# Fitting a minibinder to a Bacteroidales aspartyl protease

A protein surface that mixes hydrocarbon with charge sets a binder two tasks: to cover the nonpolar side chains, and to avoid stripping water from charged groups without offering them a partner. This site on an aspartyl protease from Bacteroidales is such a surface, with leucines and an isoleucine lying among lysines and aspartates. All structures and binding outcomes here come from computation, not experiment.

Target sequence: MKKYKILALISVLLLLSSCQSKKSEYDPYAIPNTPAKPKVSKSSFEISFKKTEGNLKTVHIKLNGTNGYDAIFDTGCSGMLISSLELIDLLKSKTLTQDDYLGETVSSIADGTVIKNDVYNIREITITDKNGQSHTLRDIKATVVDNPGAEILIGSSVIDNLAKKSYTVDLEKKVIRFQ

Starting sequence of the 94-residue helical binder: NLKKKLKRFKKKLKKKLKKYKKKFELNIDEDLINDFAEDLFDEVDNKEDAEFAYQFIKFIRKLKEEGKIKDYEDFEEQMEEWLEEKLEEEEEED

Here is the predicted structure of the unmutated complex.
């Protein structure tokens, strides 16, 4: 019993010694930045889209580092929507579990019917740009739509996290440019 | 045809339930429900079956969470009632 207390105390002391390492080191060659006009490196990127038969724009995404899906780019939607099929794919891959369950939403449709939908946390969404660079968003709430014909929708909550200032839909080049 | 697909999936679901009967008779806990759900989801290859399977697992978890499972016989009866109710709802849409 005393032997383990002494061992635990020694372990704590070793950790404290590591925490006593020097603070930050000053780089003597560092030049103070001039904030008045920072030289902005280009951070914009372009994501290709395809048009569906209904003239909706789809982009290719990956959910939780697994299967790729075509998702509708929809600025008229505030959040992200998936169907039960995408949810089950993620559960089967074990990249999403019941620990990601966030509860239910309650809404009404035009005829007054109350609809309840489950909400899950999608751990990551990855979109690859035209240059092959990946852009990853984390911890996105997705509502599970009970309509089996539903497409994946990515709305404002996803889109706004991709853009720093703006996004532009270029119909000629068929890209969405995020700046 | 959605009604025919649902009847076929109901048969698959009952086969899976029979496979798990002995284990459920011993203890209906969250780990076992998760194992059953995983096995059931392996049978899912379309959106209609996905919705049905997902709603069925939700139903079971809700029963467990609310303490509405007294024993396996009670559990089996509630599952059967739920399954028949869902089949009747799809008939009304046809």
């Amino acid at each position: 019993m005393k032997k383990y207390k002494i061992l635990a105390l020694i372990s704590v002391l070793l950790l404290l010694s590591s925490c006593q390492s020097k603070k930050s080191e000053y780089d003597p060659y560092a030049i103070p930045n001039t904030p008045a006009k920072p030289k902005v490196s280009k951070s914009s990127f372009e994501i290709s889209f395809k048009k569906t038969e209904g003239n909706l724009k789809t982009v290719h995404i990956k959910l939780n580092g697994t299967n790729g899906y075509d998702a509708i780019f929809d600025t008229g939607c505030s959040g992200m929507l998936i169907s039960s099929l995408e949810l089950i794919d993620l559960l089967k891959s074990k990249t999403l579990t019941q620990d990601d369950y966030l509860g239910e939403t309650v809404s009404s449709i035009a005829d007054g019917t109350v609809i309840k939908n489950d909400v899950y946390n999608i751990r990551e969404i990855t979109i690859t740009d035209k240059n092959g660079q990946s852009h990853t968003l984390r911890d996105i709430k997705a509502t599970v739509v009970d309509n089996p014909g539903a497409e994946i929708l990515i709305g404002s909550s996803v889109i706004d996290n991709l853009a720093k200032k703006s996004y532009t839909v270029d119909l000629e080049k068929k890209v969405i440019r995020f700046q | 045809n959605l009604k025919k697909k649902l009847k076929r999936f109901k048969k698959k679901l009952k086969k899976k339930l029979k496979k798990y009967k002995k284990k459920f008779e011993l203890n209906i806990d969250e780990d076992l429900i998760n194992d059953f759900a995983e096995d059931l989801f392996d049978e899912v290859d379309n959106k209609e079956d996905a919705e049905f399977a997902y709603q069925f697992i939700k139903f079971i978890r809700k029963l467990k969470e609310e303490g509405k499972i007294k024993d396996y016989e009670d559990f089996e009866e509630q599952m059967e009632e739920w399954l028949e109710e869902k089949l009747e709802e799809e008939e009304e849409e046809d």

Each variant is built from the incumbent, the best design so far, and compared with it. Mutations are always in the binder.

## 1. Lysine 58 to aspartate

Lys58, on the binder's third helix, forms a salt bridge with target Asp118. With aspartate there, predicted affinity falls sharply, and no reliable pose emerges. Reversing the charge probably turns an attraction into a repulsion between carboxylates.

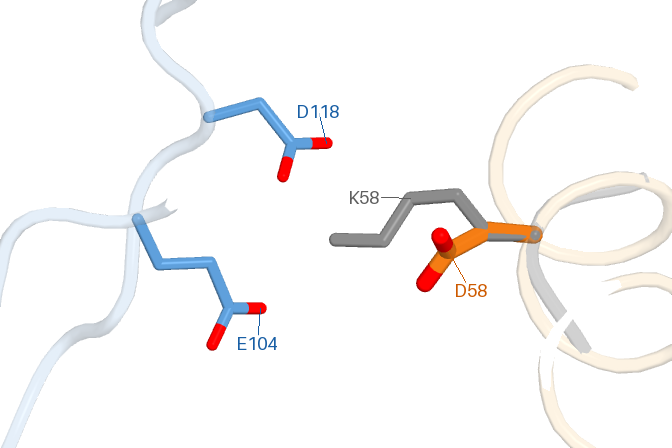
Lysine 58 to aspartate, overlaid on the earlier pose near target Glu104 and Asp118, with the old side chain gray, the new one orange and target residues blue. Throughout, dashed lines are the polar contacts of just the one model drawn; a bond that most other predictions lack is treated as absent in the text.

## 2. Aspartate 42 to glutamate, tyrosine 54 to phenylalanine

Asp42, on the second helix, only grazes target Lys92. Tyr54, on the third, rests against target Ser84 and Leu87 and hydrogen-bonds to Asp118. Predicted binding is much weaker, with no trustworthy placement of the binder. Losing the tyrosine hydroxyl is a plausible cause, though the mutations are not tested separately.

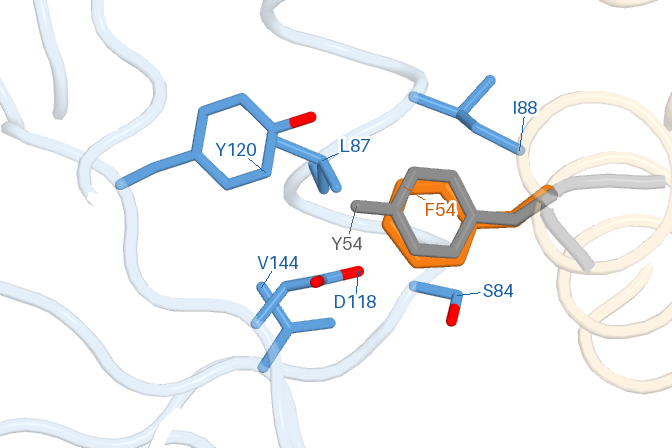
Tyrosine 54 to phenylalanine, overlaid on the earlier pose near target Ser84, Leu87 and Asp118.

## 3. Glutamate 38 to lysine

Glu38, on the second helix, pairs with Lys94 in a target loop. The mutation is computed to be unfavorable and leaves the pose uncertain. A positive charge is probably unwelcome so near a target lysine.

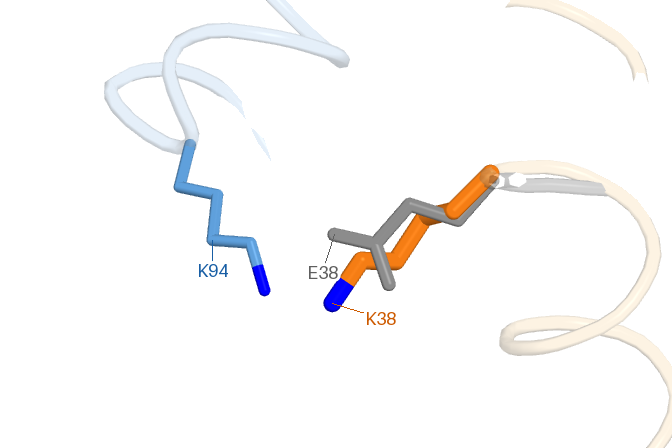
Glutamate 38 to lysine, overlaid on the earlier pose near target Lys94.

## 4. Glutamate 38 to methionine

Here the same glutamate, salt-bridged to target Lys94, gives way to an uncharged side chain. The variant is predicted to bind far better and becomes the incumbent. Met38 lies against target Leu91 and Lys92, and the binder shifts. Its Asp42 gains a backbone hydrogen bond to target Lys92, while its Ala53 and Tyr54 reach target Ile88 and Val144, respectively. Nonpolar packing here is apparently worth more than the salt bridge.

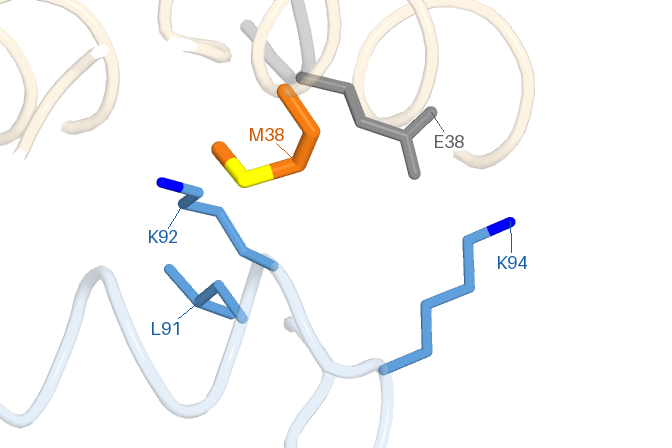
Glutamate 38 to methionine, with target Leu91, Lys92 and Lys94.

## 5. Alanine 50 to methionine

Ala50, on the third helix, sits against target Leu85. Predicted affinity drops steeply. Met50 touches both Leu85 and Ile88 of the target, but the pose moves, and binder Met38 and Asp42 let go of target Lys92. The extra bulk probably pushes a close-fitting helix out of position.

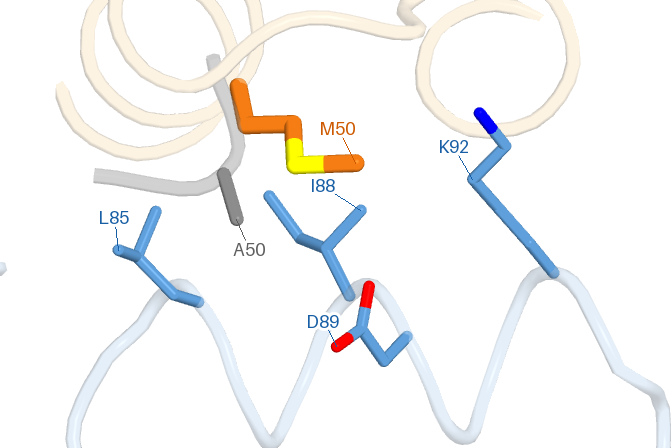
Alanine 50 to methionine near target Leu85 and Ile88, with the old binder overlaid on the new pose.

## 6. Valine 44 to glutamine, arginine 61 to phenylalanine

Val44, in a loop, makes a backbone hydrogen bond to target Lys92. Arg61, on the third helix, leans on target Tyr101, salt-bridges to Asp118 and hydrogen-bonds to Tyr120. The result is a much poorer predicted binder. Gln44 keeps the backbone bond, but in the shifted pose Phe61 meets only target Gln98. Loss of the arginine's polar network is the likelier explanation, though neither mutation is isolated.

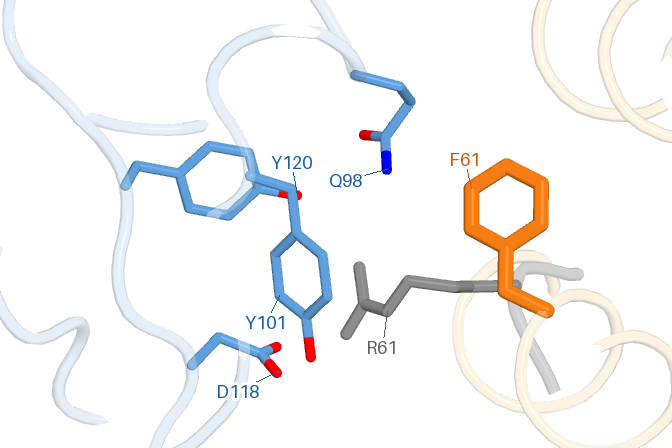
Arginine 61 to phenylalanine, with target Gln98, Tyr101, Asp118 and Tyr120.

## 7. Alanine 50 to serine, isoleucine 57 to threonine

On the third helix, Ala50 contacts target Leu85, and Ile57 brushes target Ile88, Leu91 and Gln98. Together the mutations are computed to be strongly unfavorable. The binder moves, Ser50 only skims target Ile88, and Thr57 has no lasting contact. Hydroxyls may suit this nonpolar patch poorly, but either mutation could be responsible.

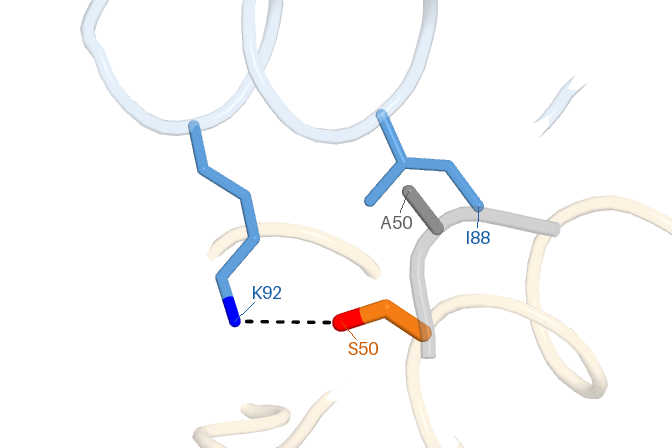
Alanine 50 to serine near target Ile88 and Lys92, with the old binder overlaid on the new pose.

## 8. Phenylalanine 41 to glutamine

Phe41, on the second helix, has only a glancing contact with target Lys92. Predicted binding is weaker with glutamine. Gln41 packs against target Leu91 and Lys92 and hydrogen-bonds to the latter's backbone, but binder Met38 loses its contacts with both. The new interactions seem to come at the expense of better ones.

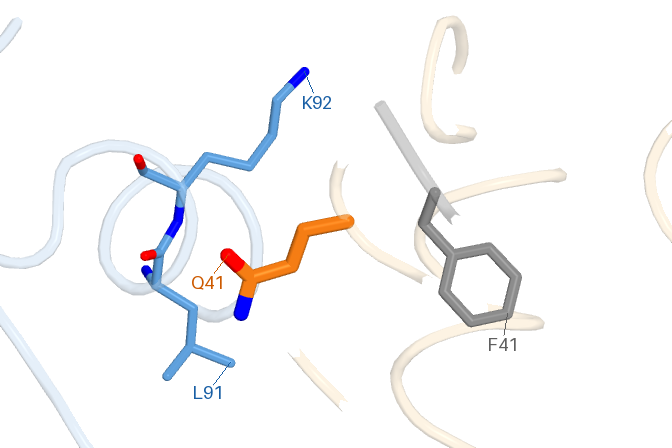
Phenylalanine 41 to glutamine, with target Leu91 and Lys92.

## 9. Lysine 47 to leucine

Lys47, early in the third helix, lies along target Leu85, Pro148 and Gly149. This variant is predicted to bind far worse. Leu47 finds no steady partner, the pose changes, and binder Met38 leaves target Leu91 and Lys92. Lysine's long, flexible chain may reach a surface that branched leucine cannot.

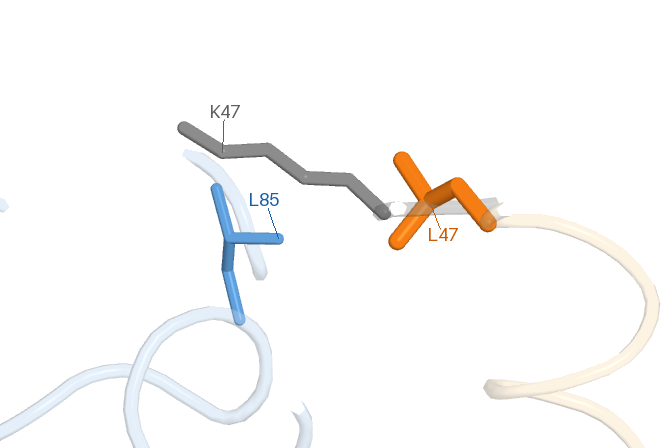
Lysine 47 to leucine near target Leu85, with the old binder overlaid on the new pose.

## 10. Lysine 47 to leucine, tyrosine 54 to proline

Lys47 again starts against target Leu85, Pro148 and Gly149. Tyr54 covers target Ser84, Leu87, Asp118 and Val144, hydrogen-bonding to the aspartate. Predicted affinity falls a long way, and no dependable pose is found. Leu47 is already costly alone, and proline probably adds to the damage by removing the ring and distorting the helix.

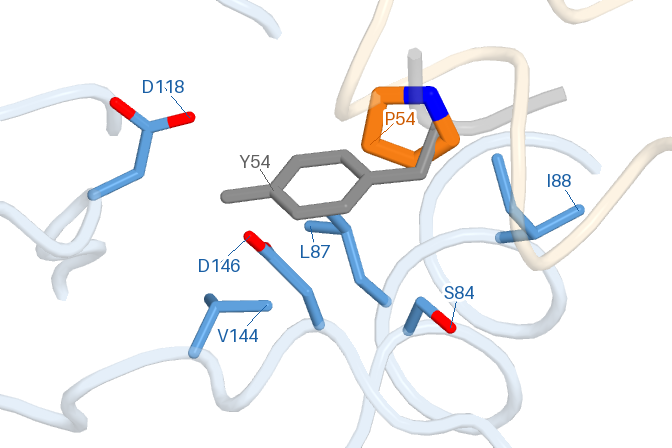
Tyrosine 54 to proline, with target Ser84, Leu87, Asp118 and Val144.

## 11. Phenylalanine 41 to tyrosine, alanine 50 to leucine

Phe41 lightly touches target Lys92, and Ala50 rests on target Leu85. The pair makes a poorer predicted binder. Both new side chains reach target Ile88, and Leu50 keeps the Leu85 contact. However, binder Ala53 loses target Ile88, and binder Asp42 and Val44 lose their backbone bonds to target Lys92. Crowding is plausible, though it cannot be assigned to one mutation.

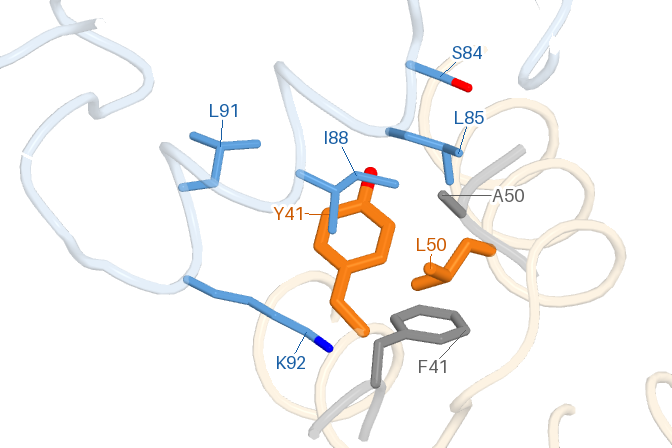
Phenylalanine 41 to tyrosine and alanine 50 to leucine, with target Leu85, Ile88 and Lys92.

## 12. Lysine 3 to leucine, asparagine 34 to tryptophan

Binder Lys3, on the first helix, has no regular contact with the target, while Asn34, on the second, just reaches target Gln98. Predicted affinity rises, and both mutations join Met38 in the incumbent. Trp34 lies against target Gln98, and binder Phe41, Val44 and Ala50 close onto target Ile88, although Met38 and Asp42 release target Lys92. The broad indole ring is the likelier contributor, since Leu3 makes no steady contact, but neither is tested alone.

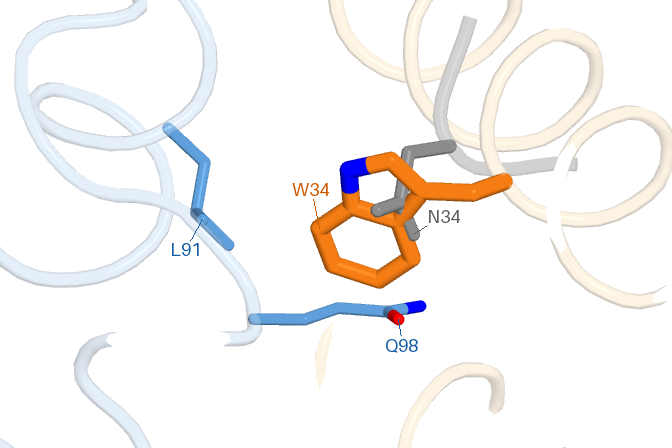
Asparagine 34 to tryptophan, with target Leu91 and Gln98.

## 13. Glutamate 51 to alanine, leucine 87 to lysine

Glu51, on the third helix, hydrogen-bonds to target Ser84 and touches Pro148. The binder's own Leu87, on the fourth helix, has no steady target contact. Predicted binding is stronger, so this variant takes over as incumbent. Ala51 keeps the Pro148 contact, and Lys87 still has no partner. Binder Tyr54 now reaches target Asp146, while binder Glu92 and Glu93 engage target Lys3 and Met1, respectively. Glu51 lay close to target Asp146 in the starting design, so relief of repulsion may help, though a contribution from Lys87 cannot be excluded.

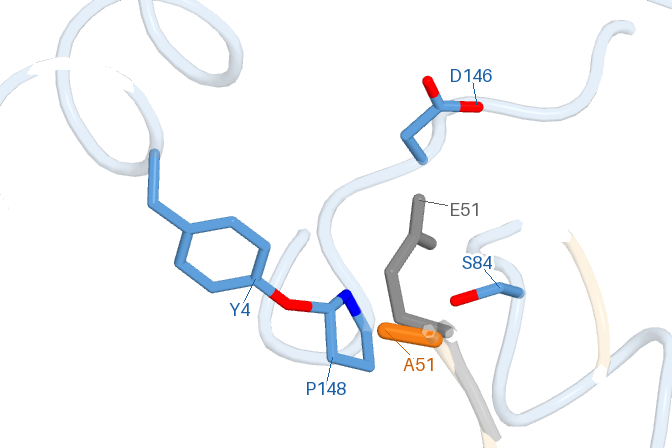
Glutamate 51 to alanine near target Ser84, Asp146 and Pro148, with the old binder overlaid on the new pose.

## 14. Lysine 47 to aspartate, glutamate 48 to proline

Lys47 now rests on target Pro148, while its neighbor Glu48 has no lasting target contact. The combination is predicted to bind worse. Neither new residue engages the target, and binder Val44 slips off target Ile88. As with leucine, a shorter side chain at 47 may lack the reach, although the proline could also matter.

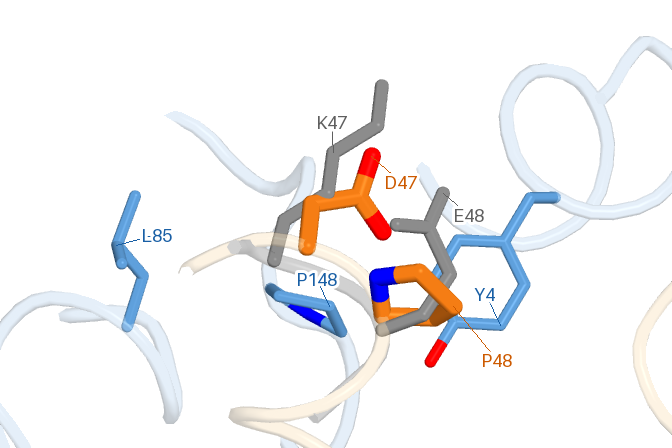
Lysine 47 to aspartate and glutamate 48 to proline, with target Tyr4, Leu85 and Pro148.

## 15. Phenylalanine 41 to tyrosine, alanine 53 to arginine

In the incumbent, Phe41 covers target Ile88 and Leu91, and Ala53, on the third helix, also meets Ile88. Predicted affinity falls markedly. Tyr41 retains only Ile88, Arg53 makes no stable contact, and binder Val44 loses both its packing and its backbone bond. A large, charged side chain probably fits badly in alanine's place, but the tyrosine may share the blame.

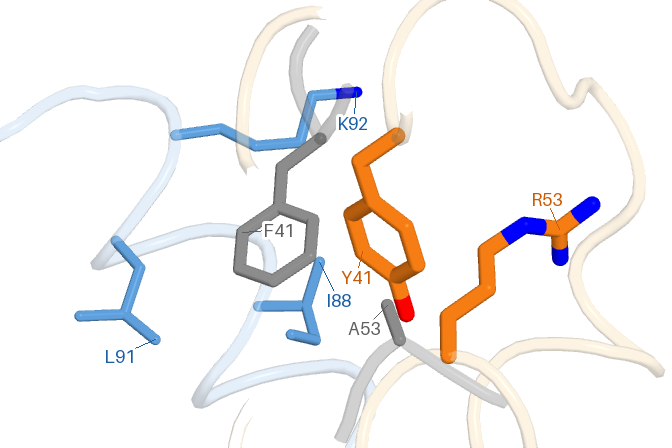
Phenylalanine 41 to tyrosine and alanine 53 to arginine, with target Ile88, Leu91 and Lys92.

## 16. Lysine 58 to arginine, glutamate 65 to lysine

Lys58 now pairs with target Asp146, and Glu65, further along the same helix, has no consistent partner on the target. Predicted binding is essentially unchanged, and the incumbent stays. Arg58 bridges to target Glu104 and Asp118 and hydrogen-bonds to the Lys116 backbone, while Lys65 remains unengaged. Binder Arg61 loses its own bridge to target Asp118, so gains and losses may cancel.

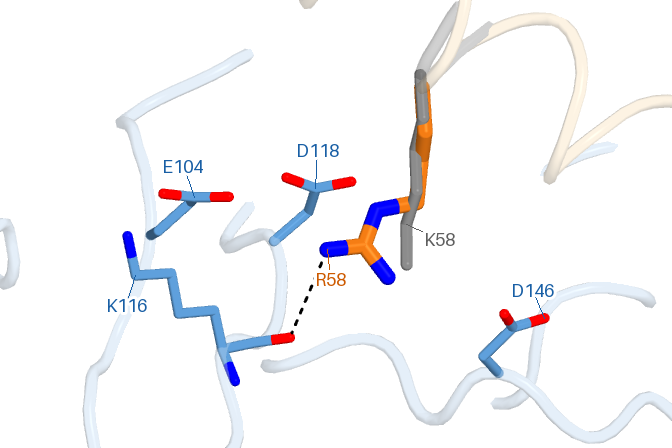
Lysine 58 to arginine, with target Glu104, Lys116, Asp118 and Asp146.

## 17. Alanine 50 to glutamate

Ala50 nestles against target Leu85 and Ile88. Glutamate is computed to be unfavorable here. It keeps the Leu85 contact, loses Ile88 and brings its charge near target Asp89. Repulsion probably compounds the difficulty of fitting a larger side chain.

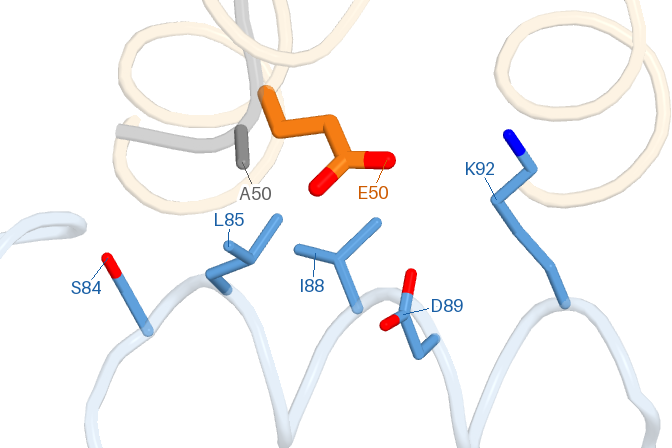
Alanine 50 to glutamate, with target Leu85, Ile88 and Asp89.

## 18. Lysine 58 to arginine

Lys58, the partner of target Asp146, is this time mutated alone. Predicted affinity stays about level, and the incumbent is retained. Arg58 pairs with target Asp118 and bonds to the Lys116 backbone, while binder Glu92 and Glu93 lose their contacts with the target's N-terminus. With several carboxylates in reach, either positive side chain seems to serve.

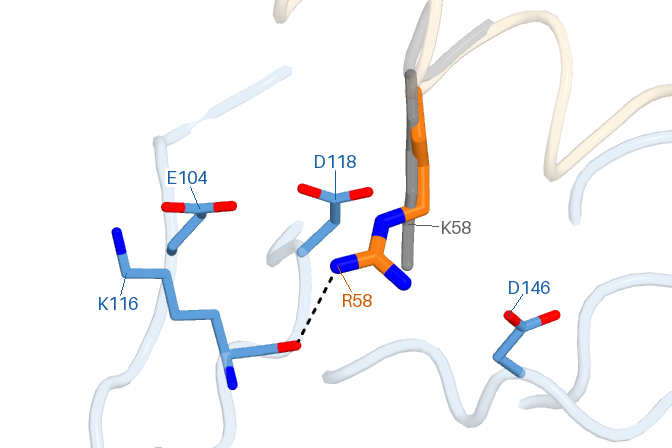
Lysine 58 to arginine, with target Glu104, Lys116, Asp118 and Asp146.

## What this target wants from a binder

The best design is variant 13, which has a confidently modelled interface and is predicted to bind far better than the start. It carries lysine 3 to leucine, asparagine 34 to tryptophan, glutamate 38 to methionine, glutamate 51 to alanine and leucine 87 to lysine.

Final sequence: NLLKKLKRFKKKLKKKLKKYKKKFELNIDEDLIWDFAMDLFDEVDNKEDAAFAYQFIKFIRKLKEEGKIKDYEDFEEQMEEWLEEKKEEEEEED

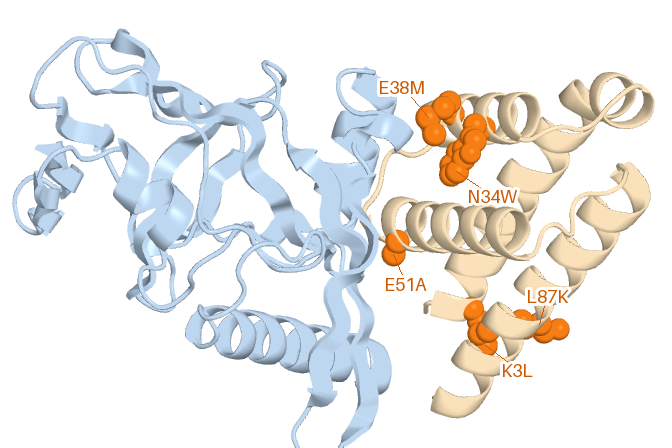
The final complex, with the target pale blue, the binder pale orange and the side chains that differ from the start shown as orange spheres.

The predictions favor a close nonpolar cover over target Leu85, Ile88 and Leu91. Binder Met38, the only single mutation to raise predicted affinity, supplies it together with Phe41, Val44, Ala50 and Ala53. At the edges, they favor the long Lys47 beside target Pro148 and, less certainly because each arrived with a second mutation, Trp34 against target Gln98 and a small, neutral residue at 51.

Toward the target's acidic residues, the predictions favor hydrogen-bond donors and positive charge: Tyr54 and Arg61 at target Asp118, and lysine or arginine at 58. They argue against bulk or polarity at 50, charge at 38, glutamine at 41, a shorter side chain at 47 and an acid at 58. Above all, they favor side chains that fit without dislodging their neighbors, since an added contact often comes with losses elsewhere.